Engineer: The target is a Cupin 2 conserved barrel domain-containing protein from Bradyrhizobium sp. C9: MLRCADCDRSFTGEGGCGARCTEPRQQKRGNLTGMNMEIVTSISELKPGDTSTLHIHHGDESYYFLEGGTVELPDGRQVPIPTGTIGLNVRDTPHGAYKVVGDKTIKLLTVHIVDKGKPLYDTPK

The starting nanobody, numbered sequentially along its chain, is: QVQLVESGGGLVQAGGSLRLSCAASGSTFNIFNMGWYRQAPGKQRELVAAIVSGTTPLYADSVKGRFTLSRDNAKNTVYLQMNSLKPEDTAVYYCNVQAFTQYWGQGTQVTVSS

Predicted starting complex, target first:
Amino acid sequence: MLRCADCDRSFTGEGGCGARCTEPRQQKRGNLTGMNMEIVTSISELKPGDTSTLHIHHGDESYYFLEGGTVELPDGRQVPIPTGTIGLNVRDTPHGAYKVVGDKTIKLLTVHIVDKGKPLYDTPK
Amino acid sequence: QVQLVESGGGLVQAGGSLRLSCAASGSTFNIFNMGWYRQAPGKQRELVAAIVSGTTPLYADSVKGRFTLSRDNAKNTVYLQMNSLKPEDTAVYYCNVQAFTQYWGQGTQVTVSS
């Protein structure tokens, strides 16, 4: 059962990140020719109550909110995310600390272009 | 959209100090992460310091104890105080802020001569 592989502070599974990880609904993975890097395309559904912990990637992440929703940040702010929001998390930028709130499931497309042989998710130093 | 204005870079001798500032303007309502990254010639961009709202600042190991990140929420401005500068700190420094998308400044050069 491969779930939330990077959520548990370098482990697979649920137990170490302080919150339940969101399993991708679909994921495709490939190698970049001529580079020691891989590309990972994922579609994830984040239901109300799902959480993400602060993390980084060893490469860039492009994302697109196929369906928006509302998240709660560590400082308690509740922030709406419009459908169609796009963005980029550049290598080693801390991001992703939130809880999904309200009654809408968020649907998220992500593309990670990252170093091979390292975890897709890692803890900020 | 968010626009960033970086300032404070320049040429300084080893052991000296500089203070970078980055002021965000425009649609700043949802900004919750602010920080600094740097890129030296021929190297990948690396985190220098970042502050995620509701948390303490994060620092790269190479700058801990020498650099201090602070934030003025009323002005949507983040400052990087750089003390005890070394030639290895020479790089283009980029301001980064995050709402739902990330915004990057155009960069400011910091050059530390020996």

Analyst: All structures and binding effects here are computed, not measured.

Engineer: Is N33H with Y59W expected to increase the binder's affinity?

Analyst: No change is expected, so neither is kept. In CDR1, H33 grazes target L54, H95 and G96 as well as P94, while in CDR2, W59 loses a faint contact with target K125. Only marginal contacts change.

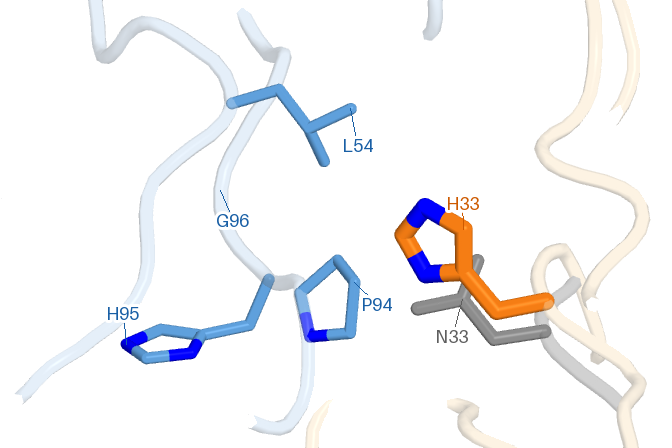
N33H near target L54, P94, H95 and G96, with the old side chain gray, the new one orange and target residues blue. Dashes in these pictures mark polar contacts in a single prediction; the text goes by what most predictions agree on, which may be fewer bonds.

Engineer: Would G54D with F100L make a stronger or weaker candidate?

Analyst: Neither; predicted binding is equivalent, and the starting design stays. D54 gives up a light touch on target D75. In CDR3, L100 keeps the backbone hydrogen bond to target Y63 but trades packing on V79, P80 and I81 for T85.

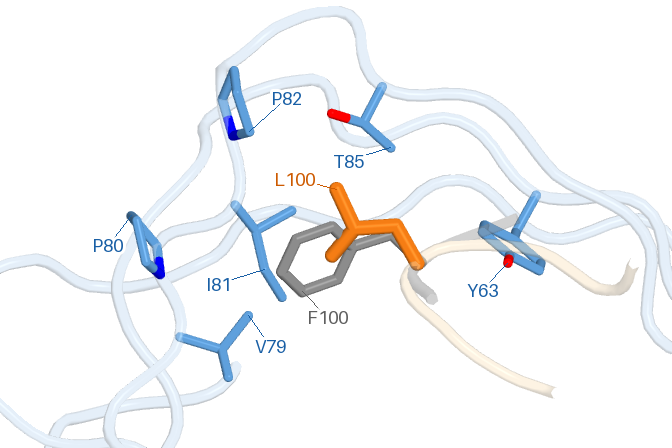
F100L among target Y63, V79, P80, I81 and T85.

Engineer: Would S53K with F100L be preferred over the running best?

Analyst: No, it is predicted to bind far worse, and has no reliable pose. Serine sat against target D75 and hydrogen-bonded to R77. Since F100L was tolerated earlier, I suspect the long, positive lysine beside that arginine.

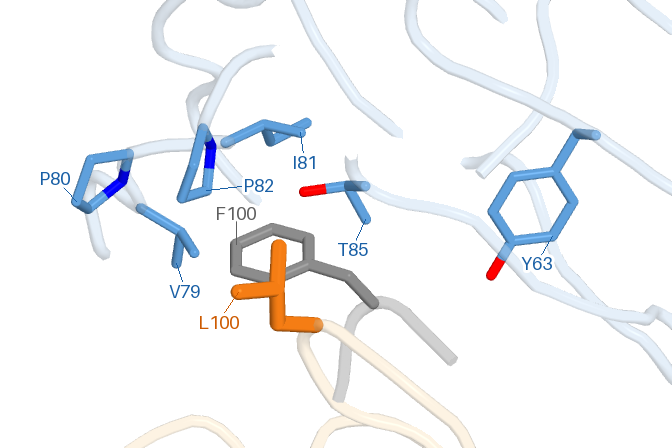
F100L with target Y63, V79, I81 and T85.

Engineer: Does L58G with Y59W push affinity up or down?

Analyst: Down, in the prediction, with the binder's placement uncertain. L58 rested on target P94 and P124, whereas Y59 only brushed K125. Y59W was tolerated before, so losing leucine's nonpolar surface is the likelier cause.

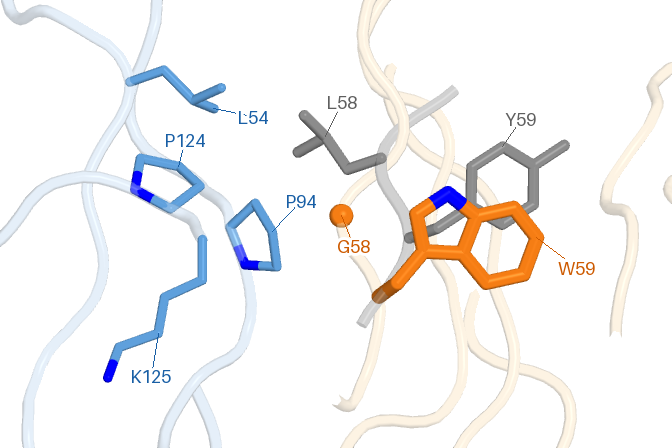
L58G and Y59W near target L54, P94, P124 and K125.

Engineer: Could G54R with L58R cost the binder some grip?

Analyst: Yes, the predicted grip loosens, and no dependable pose emerges. Arginines replace a glycine skimming target D75 and the leucine lying on the target's prolines. Charge may suit those rings poorly, but either mutation could be responsible.

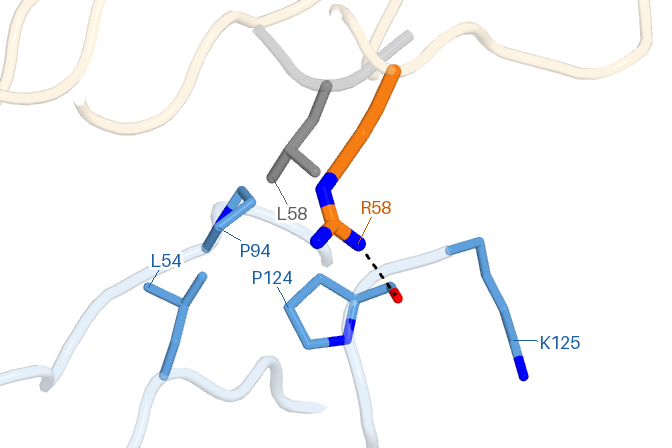
L58R beside target L54, P94, P124 and K125.

Engineer: Is F29Y with Y59S expected to raise affinity?

Analyst: No change is expected, and neither is kept. F29 hardly reached target R77; Y29 packs against it, bonds to it through the binder's backbone, and hydrogen-bonds to the target's Q78 backbone. S59 still grazes target K125. The added contacts leave the flat result unexplained.

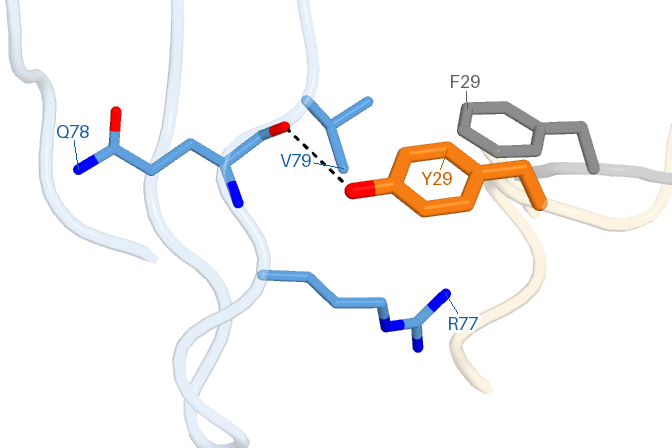
F29Y beside target R77, Q78 and V79.

Engineer: Would N30Y with S53G be a stronger or weaker candidate?

Analyst: Stronger, by prediction, and it becomes the running best. Y30 lies on target V79, as asparagine did. G53 exchanges serine's contacts with target D75 and R77 for a backbone-to-backbone hydrogen bond with D75, perhaps because glycine lets the loop approach closely. Binder F100 gains a similar bond with target L88, though binder Q102 loses its bonds to N89 and T93. Neither mutation can be credited alone.

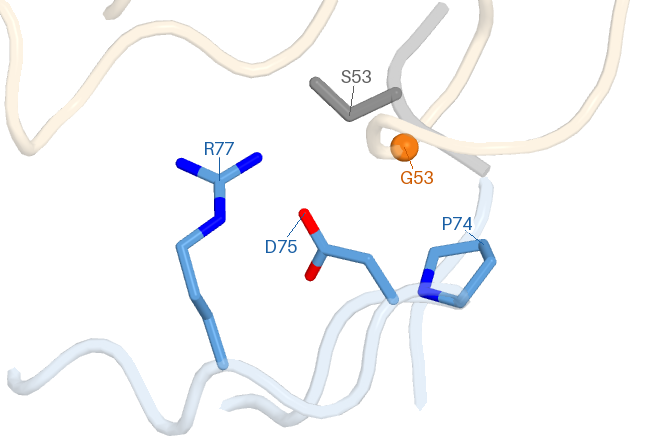
S53G near target P74, D75 and R77.

Engineer: Would G54H with T101M be preferred over that design?

Analyst: No, its computed binding is far worse. H54 presses on target D75, which glycine only skimmed, and M101 swaps a faint contact with target L88 for packing on T85. The pose shifts, breaking binder G53's bond to D75 and pulling binder L58 off target P94. Either larger side chain might force that shift.

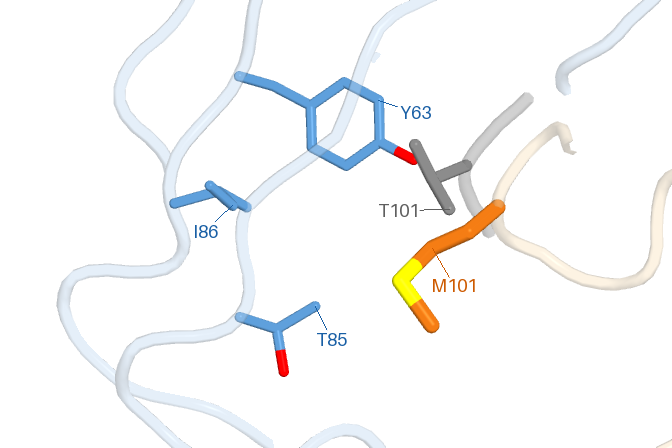
T101M near target Y63, T85 and I86, with the old binder laid onto the new pose.

Engineer: Does T28I move affinity up or down?

Analyst: Neither direction, the prediction suggests, so threonine stays. Neither side chain makes lasting contact with the target from this CDR1 position.

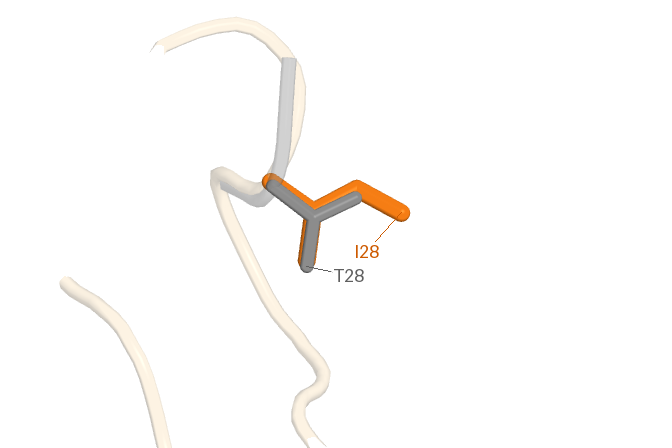
T28I, with no target residue close enough to draw.

Engineer: Could G53A with Q98F weaken the binder's hold?

Analyst: Yes, the modelled hold loosens greatly. A53 packs against target D75 in place of glycine's backbone bond, and binder T55 loses D75. In CDR3, Q98 brushed target N89 and T93 through H95, while F98 brushes Y63, L88 and N89. Even a methyl group may disturb the fit at 53, though F98 could contribute.

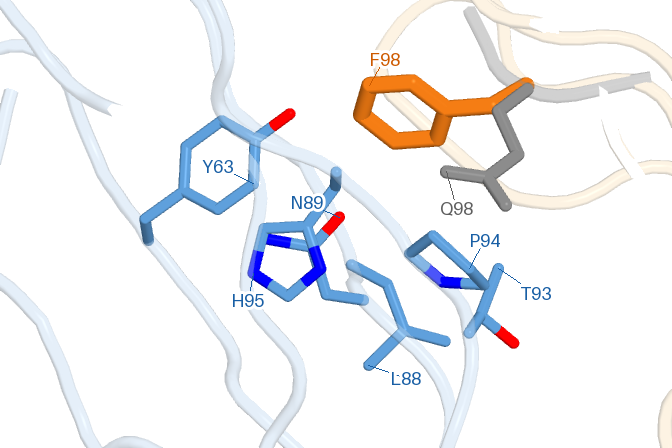
Q98F among target Y63, L88, N89, T93, P94 and H95.

Engineer: Is I31P expected to increase affinity?

Analyst: No, a decrease is expected. The backbone bond to target R77 survives, but binder F29 loses its own. Binder T55 leaves target D75, and binder F100 trades target Y63 for V79. Proline's rigid ring may reshape CDR1 and unsettle the other loops.

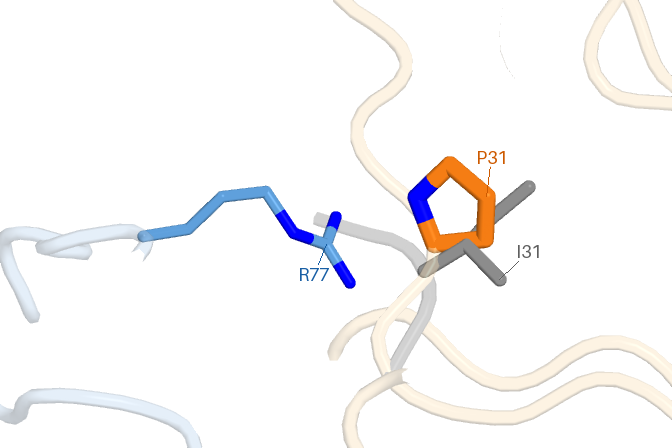
I31P beside target R77.

Engineer: Would T56I make a stronger or weaker candidate?

Analyst: Stronger, as modelled, and it is carried forward. Threonine had no stable target contact, whereas isoleucine reaches from CDR2 onto target P74. A branched hydrocarbon against a proline ring plausibly buries more nonpolar surface.

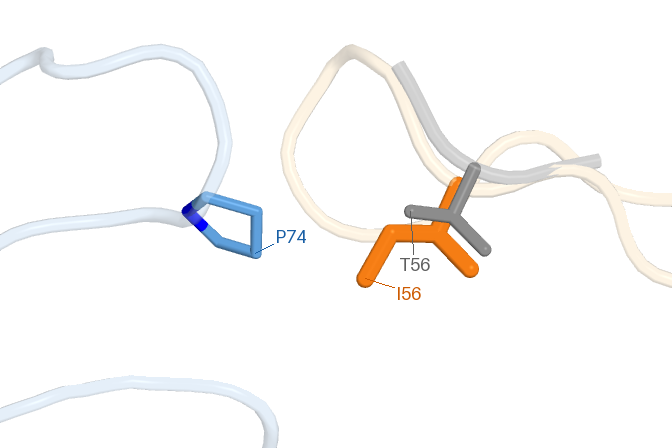
T56I beside target P74.

Engineer: Would F32L with A99G be preferred over the running best?

Analyst: No, the running best is predicted to bind better. L32 keeps phenylalanine's contact with target L73, and G99 grazes target Y63 where alanine had no steady partner. Binder Q98 loses a bond to the target's P94 backbone, while binder Q102 gains one to T93. Glycine might loosen CDR3, but the pair doesn't isolate it.

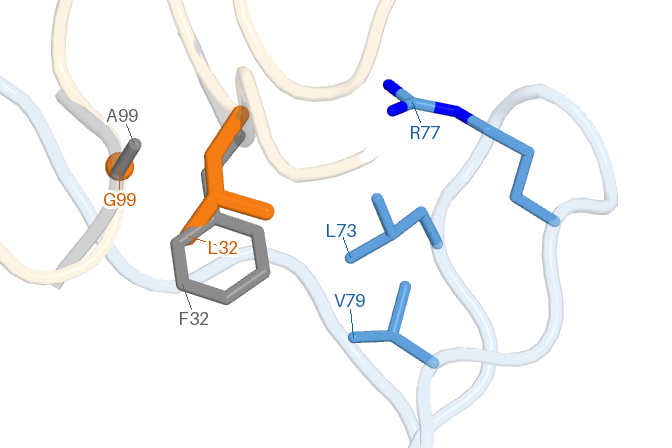
F32L and A99G, with target L73, R77 and V79.

Engineer: And does F32L with P57I push affinity up or down?

Analyst: Up, by prediction, and both join the running best. L32 again meets target L73, and neither residue at binder position 57 steadily touches the target. Binder V52 gains packing on target P94 as binder N33 loses its bond there. Removing proline may let CDR2 settle differently, though direct contacts don't explain the gain.

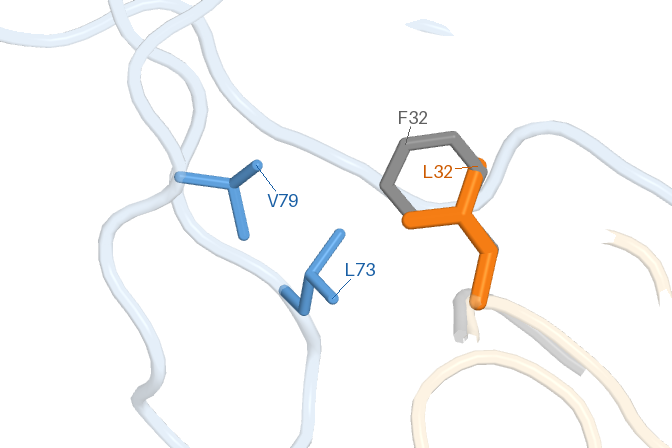
F32L beside target L73 and V79.

Engineer: Could L58Y with Q98L cost some grip?

Analyst: Yes, a large loss is predicted, with no trustworthy pose. L58 nestled among target L54, P94 and P124, while Q98 lightly touched the loop around target P94. Tyrosine may fit poorly, or glutamine's polar tip may matter.

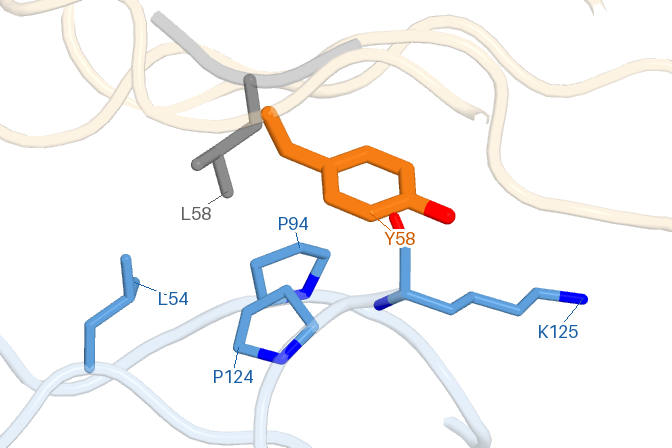
L58Y near target L54, P94, P124 and K125, with the variant laid onto the earlier design's pose.

Engineer: Is G54Y with F100M expected to improve affinity?

Analyst: No, a steep drop is expected. Y54 lies against target D75 and R77, which glycine scarcely touched, and binder G53 loses its backbone bond. M100 keeps target I81 and T85 and bonds to Y63 through its backbone, but loses phenylalanine's Y63 packing and L88 bond. New hydrogen bonds elsewhere apparently don't compensate.

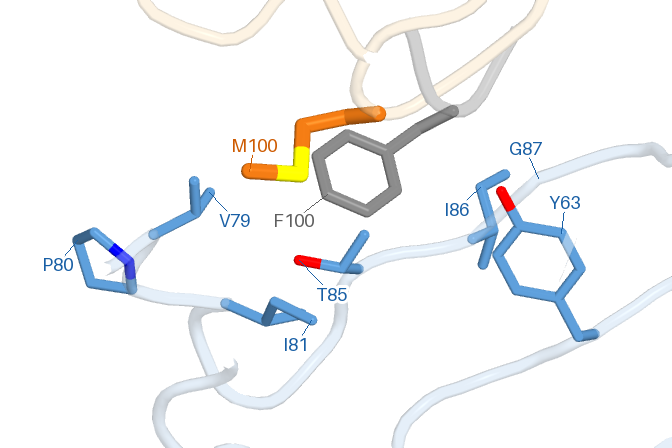
F100M among target Y63, I81, T85 and G87.

Engineer: Would G54N alone be a stronger or weaker candidate?

Analyst: Far weaker, as computed. Asparagine turns glycine's light touch on target D75 into packing and a hydrogen bond, yet binder L47 and V52 both lose target P94. Glycine may permit a loop shape this design needs. G54D was tolerated, but alongside F100L and before CDR2 changed.

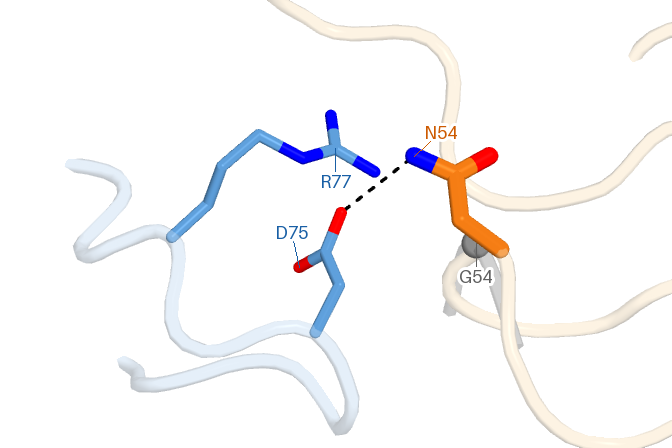
G54N beside target D75 and R77.

Engineer: Would L58W with Q102V be preferred over the running best?

Analyst: No, it is predicted to bind worse. W58 keeps target P94 and gains packing and a hydrogen bond at K125, but abandons L54 and P124. V102 still rests on target L88 and V90 but lacks glutamine's bond to the L88 backbone. Either loss could matter.

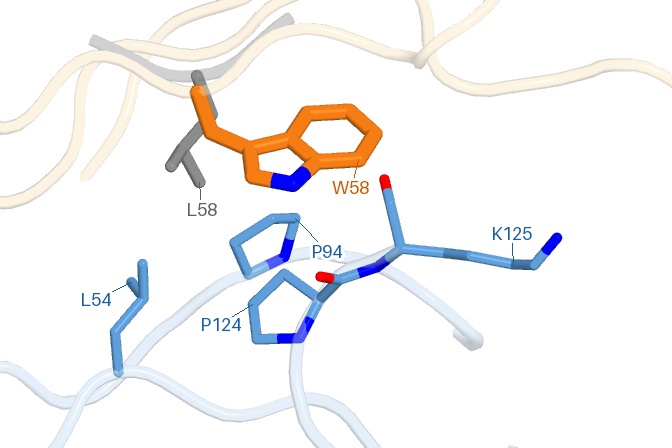
L58W among target L54, P94, P124 and K125.

Engineer: Which design is best overall?

Analyst: The one carrying N30Y, F32L, S53G, T56I and P57I, predicted to bind far better than the start, with a confidently modelled interface: QVQLVESGGGLVQAGGSLRLSCAASGSTFYILNMGWYRQAPGKQRELVAAIVGGTIILYADSVKGRFTLSRDNAKNTVYLQMNSLKPEDTAVYYCNVQAFTQYWGQGTQVTVSS

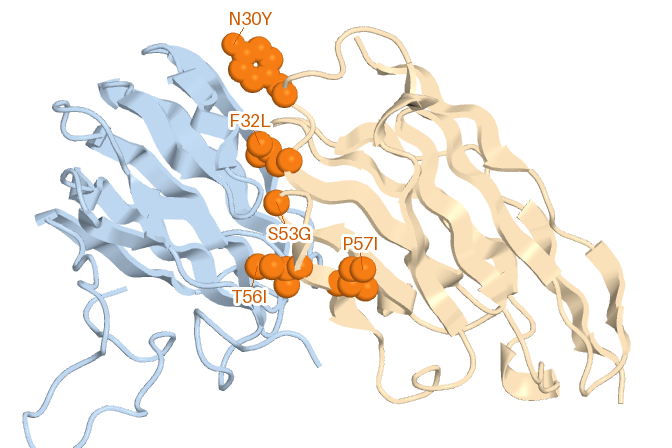
The final complex, with the target pale blue, the binder pale orange and side chains that differ from the start as orange spheres.

Engineer: What does this target want from a binder?

Analyst: The predictions favor backbone hydrogen bonds surrounded by nonpolar packing. In CDR1, the backbones of F29 and I31 bond to target R77, while Y30 and L32 cover target V79 and L73. In CDR2, they favor glycines at 53 and 54 beside target D75, isoleucine at 56 on target P74, and leucine at 58 against target L54, P94 and P124, supported by binder L47 and V52. In CDR3, aromatic F100 packs on target Y63, I81 and T85, and both it and polar Q102 bond to the target's L88 backbone.

They disfavor proline at binder position 31 and asparagine at 54. On the less certain evidence of paired mutations, they also disfavor added bulk at 53 or 54 in the final loop, glycine at 99, and replacing L58 or Q98. An extra contact is no assurance of better predicted binding, especially when it displaces others.